# Side-chain replacements in a minibinder against BasR

The binder covered a largely nonpolar patch on the Escherichia coli transcriptional regulatory protein BasR, formed by a leucine-rich helix near the N-terminus and a neighbouring loop leading into another helix. Acidic and polar side chains lined its rim.

Target sequence: MKILIVEDDTLLLQGLILAAQTEGYACDSVTTARMAEQSLEAGHYSLVVLDLGLPDEDGLHFLARIRQKKYTLPVLILTARDTLTDKIAGLDVGADDYLVKPFALEELHARIRALLRRHNNQGESELIVGNLTLNMGRRQVWMGGEELILTPKEYALLSRLMLKAGSPVHREILYNDIYNWDNEPSTNTLEVHIHNLRDKVGKARIRTVRGFGYMLVANEEN

Starting binder, 89 residues: PIVEVDLDTSDVSDEAAAKVRLFLALVREHFNEPDVTIRATTEKGKEATTFIITVIRGDRTLIFNVIVNKENEVSIIMFSKKLPHHHHQ

Structure prediction before any mutation:
């Protein structure tokens, strides 16, 4: 499951990326509305986190445009504006929820989870890579007809690799995706989790890219 | 990056202290850039201990207030601000 974060304050953006990664969400990030639209056209996202104060276009105007283009994915607005008028304007344009700055990381996570749950109840976004099927709202992966039993770290890695299937993913990105709050020992290396994934999906499906990281092969095994 | 750390975990549980140190390690790794300064300080209050992690780049600041209440529950509030420019040359 992948989140698009749209925020022009690069330091806040890096903070939002850290916050999303600690809950096991894959994310892409952009700093302008134009880049956000390009990402929506090129990629598959389960949710957009949208700051209204973008440098190239008013965020509500951008949201209205993508809704007219039939993008139906959940949009969580980040705003310093907490008046009733601002909230009504966002909802009238097609926002699904908002989060007023400053916010607790727990609140951000709860609102993302609620929006993804609602989307999951009305329809499901699925990513298919060969015989692997990822249901982003349910946080489940199937191989063929059988559900894979994955740890949270294995799910985070596999979902990231599936989202970038056929392209290498840098080991630092993968490592940061699996680091979380439950105080796992520092001896739990990325290589251990990759090894366990290979045992579950097939050793040939996850390729080591020397000096860089790992790649999920886009085609089925043979 | 410049890292200045003054964390006093004496008033919190070992588990809460570990969570605070882990989060600081995540921040240090995530914001590991030469133009970034990271500071960590402790404010002990009557109802909670707050570990303030401040990430500074130029005139922008990202702040994580890591709050540990009397029950040793950890919450993290994130906000950013732009520092006022005090000399106008």

In the starting design, binder helix 1 and strands 3 and 4 lay against the target stretch from D9 to L18, while strand 5 paired with the backbone of target F103 and L105. All structures and outcomes here were predicted computationally, and none was checked by experiment.

Each variant was made from the best design so far, called the reference. Residues belong to the binder unless marked as the target's.

## 1. V55R

Grafting V55R onto the reference loosened its predicted grip on the target. On strand 3, valine had only grazed target L11, whereas arginine rested against it. However, F31 lost target L11, H30 lost its packing against target Q14, and R57 lost its hydrogen bond to that glutamine. The long, charged side chain probably disturbed its neighbours.

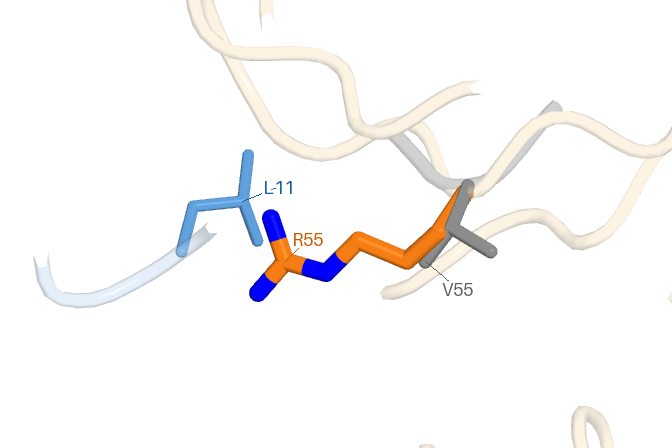
V55R beside target L11, with the old binder laid onto the new pose, the old side chain gray, the new one orange and the target blue. Here and below, any dashes link polar atoms that lie close in one sampled model; the text counts only contacts that most of the models share.

## 2. F23L and I76Y

F23L with I76Y was a predicted regression from the reference. F23 on helix 1 had reached target L18 and L105, but the smaller leucine made no lasting contact. On strand 5, Y76 preserved the contacts with target L105 and added a backbone hydrogen bond to target E106. Lost nonpolar packing at position 23 is a plausible cause, though neither replacement was tested alone.

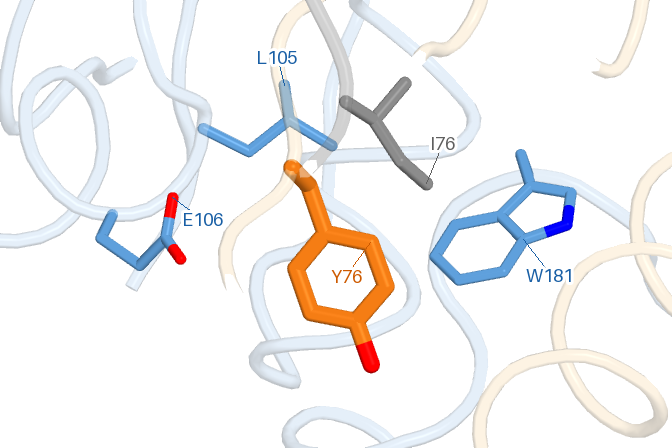
I76Y with target L105, E106 and W181.

## 3. R60K and I77Y

The variant combining R60K and I77Y was modelled as neither a stronger nor a weaker binder than the reference. On strand 4, lysine gave up arginine's salt bridge to target D9 but stayed nearby, perhaps retaining some attraction. On strand 5, tyrosine touched target F103 as well as A104, which isoleucine had already reached. Gains and losses may have cancelled.

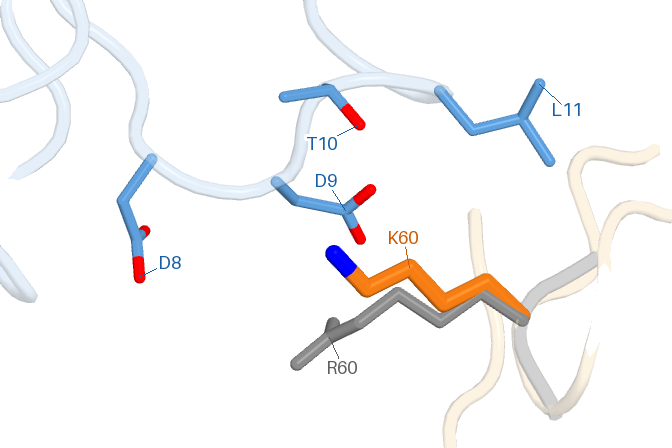
R60K with target D8, D9, T10 and L11.

## 4. S75T and F79E

Prediction placed S75T with F79E above the reference, and both strand 5 replacements were carried forward. T75 brushed target A104, where serine had made no stable contact, and E79 lay against target P102 as phenylalanine had. Nearby, I77 gained target F103, and S80 traded its hydrogen bond to target D9 for contact with target L12. Threonine's preference for strands may have helped seat this edge, but the credit cannot be assigned to either replacement.

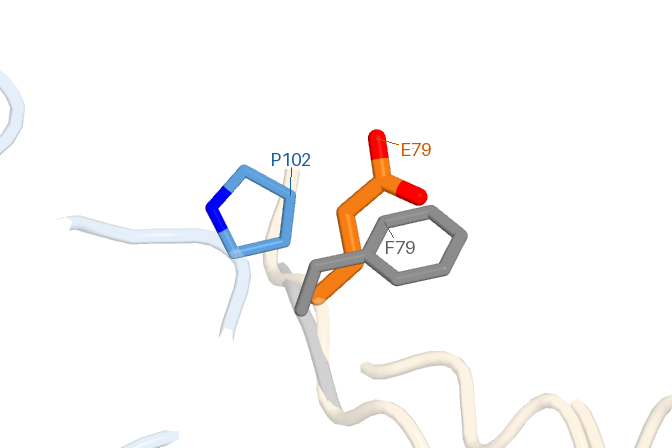
F79E beside target P102.

## 5. H30I and R60E

Together, H30I and R60E weakened predicted binding. On helix 1, histidine had rested against target Q14, I17 and L18; isoleucine kept only the leucine contact and a backbone hydrogen bond to target Q14. At position 60, the salt bridge with target D9 became a close approach of negative charges. Repulsion and reduced helix coverage could both have contributed.

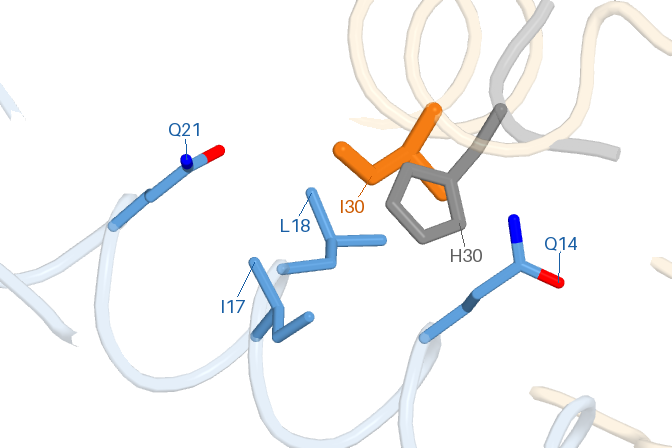
H30I with target Q14, I17, L18 and Q21.

## 6. M78L

Introducing M78L left the reference's modelled grip unchanged, and it was not kept. Leucine preserved strand 5's backbone pairing with target F103 and its contacts with target F103 and L105, but fell short of target G15 and L16. Methionine's extra reach appeared dispensable.

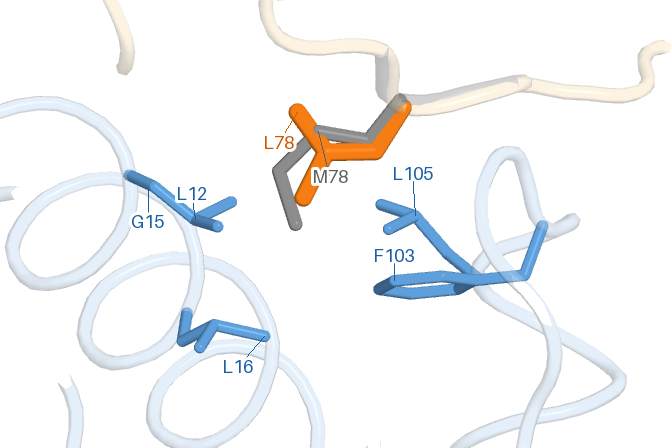
M78L among target L12, G15, L16, F103 and L105.

## 7. R60V and I77F

R60V with I77F was a large computed regression from the reference. Valine still touched target L11 but could not form the salt bridge to target D9. F77 met target F103 and A104, just as isoleucine had. Since an aromatic residue at position 77 had been tolerated alongside K60, loss of the positive charge is the likelier explanation.

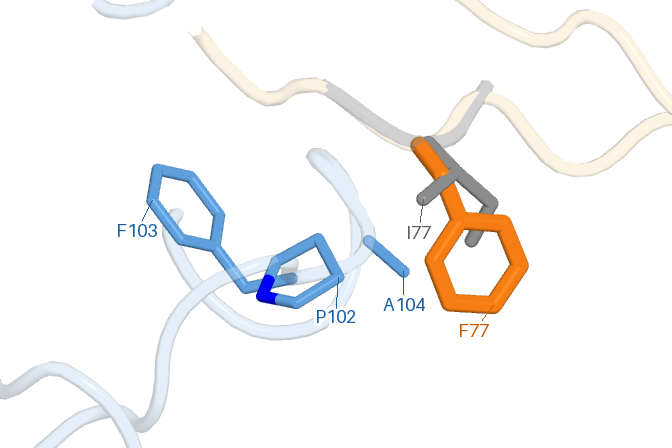
I77F with target P102, F103 and A104.

## 8. I76T

Built from the reference, the I76T variant was predicted to be the slightly stronger binder, and it became the new reference. Threonine kept the packing and backbone pairing with target L105 and added a backbone hydrogen bond to target E106. F64 also reached target L105 and S80 regained its bond to target D9, although V55 lost target L11. A smaller branched side chain may have let the strand settle closer.

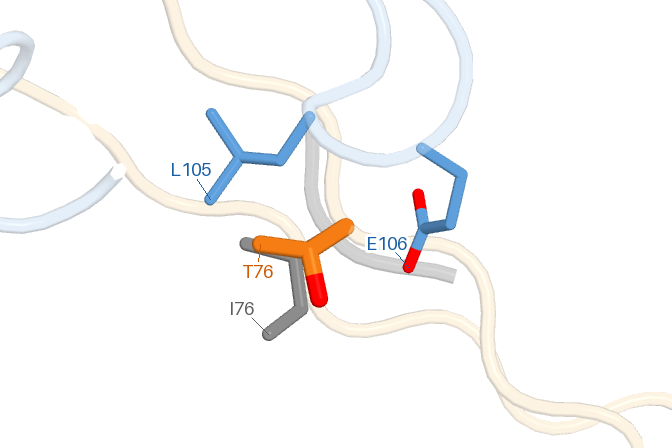
I76T with target L105 and E106.

## 9. M78L with T76 in place

Modelling placed M78L level with the updated reference, so methionine stayed. Leucine held target L12, F103 and L105 while again losing target G15 and L16, and S80 lost its bond to target D9. Either nonpolar side chain seemed to fill the site adequately.

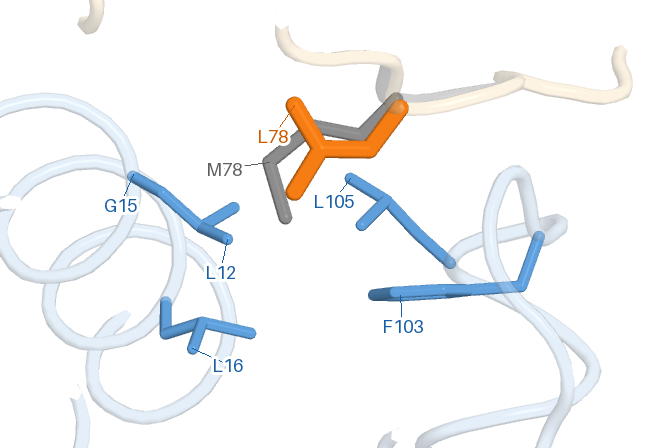
M78L with target L12, G15, L16, F103 and L105.

## 10. F64Y and M78L

F64Y with M78L left predicted binding as it was, and neither was retained. On strand 4, tyrosine met target L105 as phenylalanine had, while L78 no longer reached target L12, G15 or L16. F23 also lost target L105. Away from the main patch, K19 formed a salt bridge with target D182 and L22 touched target W181 and D182, without net benefit.

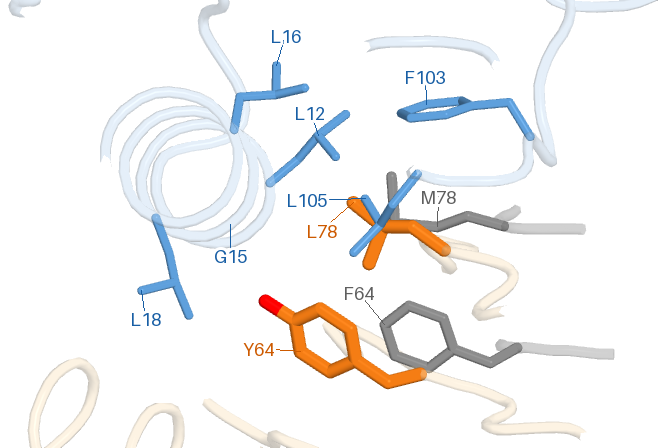
M78L and F64Y with target L12, G15, L16, L18, F103 and L105.

## 11. T75V

Grafting T75V onto the reference did not alter its expected grip, and threonine stayed. These similarly shaped side chains both only skimmed target A104 and E106, suggesting that the hydroxyl group mattered little.

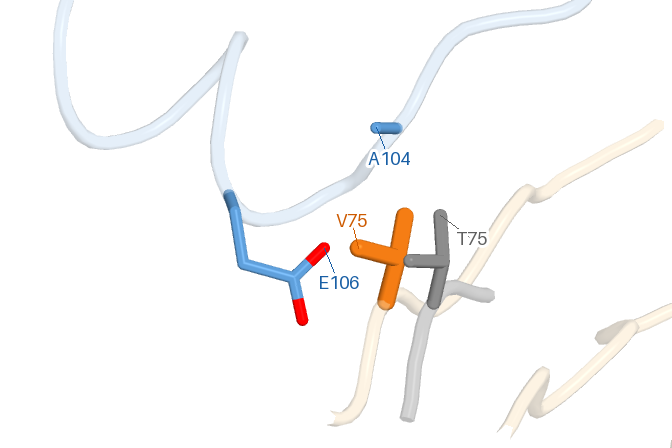
T75V near target A104 and E106.

## 12. F23Y and M78Y

F23Y with M78Y marked a steep predicted decline from the reference. Y23 lost phenylalanine's contacts with target L18 and L105 and merely grazed target E106. Y78 kept methionine's partners and added hydrogen bonds to the backbone of target L12 and L16, yet R57, R60 and L62 lost packing against target L11, D9 and L12, respectively. Extra bulk and polarity in this nonpolar region may have shifted the binder, with either tyrosine potentially responsible.

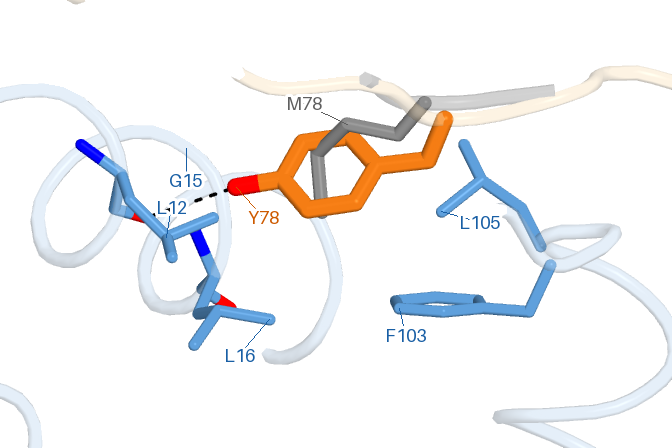
M78Y among target L12, G15, L16, F103 and L105, with the old binder laid onto the new pose.

## 13. E33N and V74N

The variant carrying E33N and V74N was modelled as a far weaker binder than the reference. Loop residue E33 had hydrogen-bonded to target Q14, and V74 on strand 5 had lightly touched target E106. Neither asparagine held a contact, and the binder adopted a different pose. The lost bond or asparagine's poor fit to strands could have been responsible.

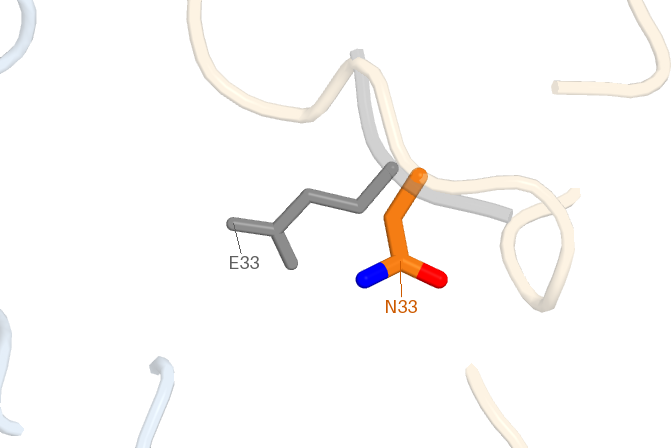
E33N, with the old binder laid onto the new pose and no target residue close enough to draw.

## 14. T54A

Prediction placed T54A slightly above the reference, and it was carried forward. Neither threonine nor alanine at this strand 3 position made a persistent target contact. Target Q14 gained a hydrogen bond from H30 and lost one from R57, an exchange that does not clearly explain the gain.

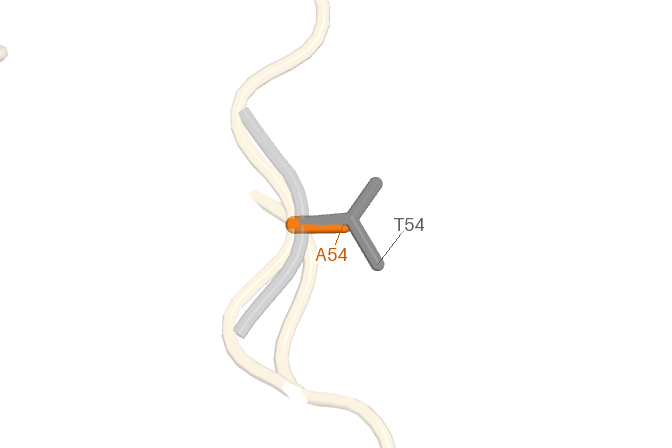
T54A, with the old binder laid onto the new pose and no target residue near enough to show.

## 15. E15W

E15W weakened predicted binding relative to the reference and was dropped. Neither side chain at this helix 1 position engaged the target consistently, so the contacts leave the result unexplained.

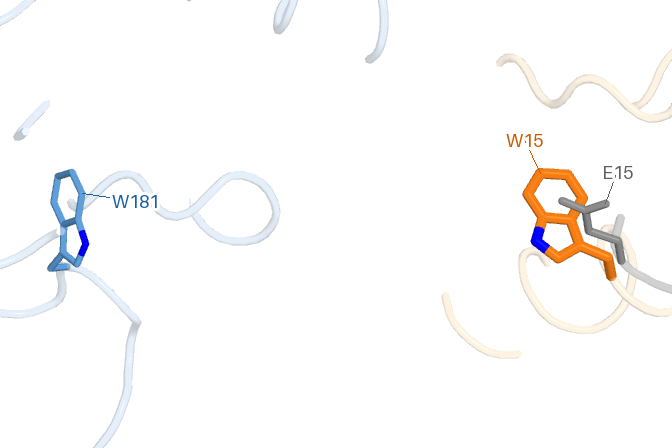
E15W with target W181.

## The final design and what the target wants

The best design was variant 14, carrying T54A, S75T, I76T and F79E. It was predicted to bind far better than the start, with a confidently modelled interface.

Final sequence: PIVEVDLDTSDVSDEAAAKVRLFLALVREHFNEPDVTIRATTEKGKEATTFIIAVIRGDRTLIFNVIVNKENEVTTIMESKKLPHHHHQ

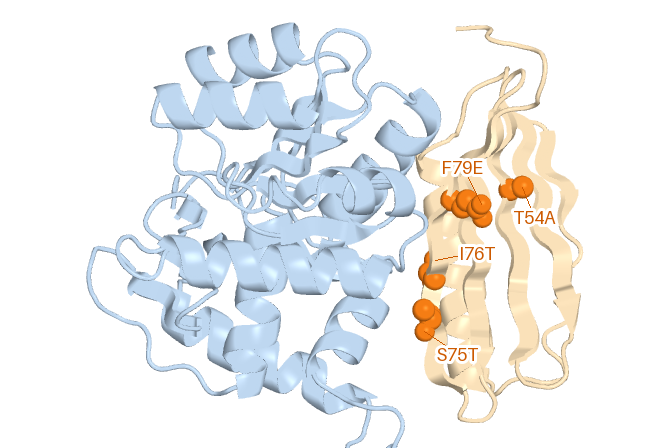
The final complex, with the target pale blue, the binder pale orange and side chains that differ from the start as orange spheres.

The predictions favored a strand paired through positions 76 and 78 with the backbone of target L105 and F103. Threonine was slightly preferred to isoleucine at 76, and methionine or leucine served equally at 78. T75 and E79 helped as a pair, with valine also acceptable at 75. Around this strand, nonpolar F23 and F64 covered target L105, while F31 and L62 covered target L11.

At the rim, the favored designs kept a positive residue at 60 facing target D9, with hydrogen bonds from S80 to target D9, R57 to target T10 and H30 to target Q14.

The predictions argued against arginine at 55 and tryptophan at 15. On evidence from paired replacements only, they also disfavored leucine or tyrosine at 23, isoleucine at 30, glutamate or valine at 60, tyrosine at 76 or 78, and asparagine at 33 and 74.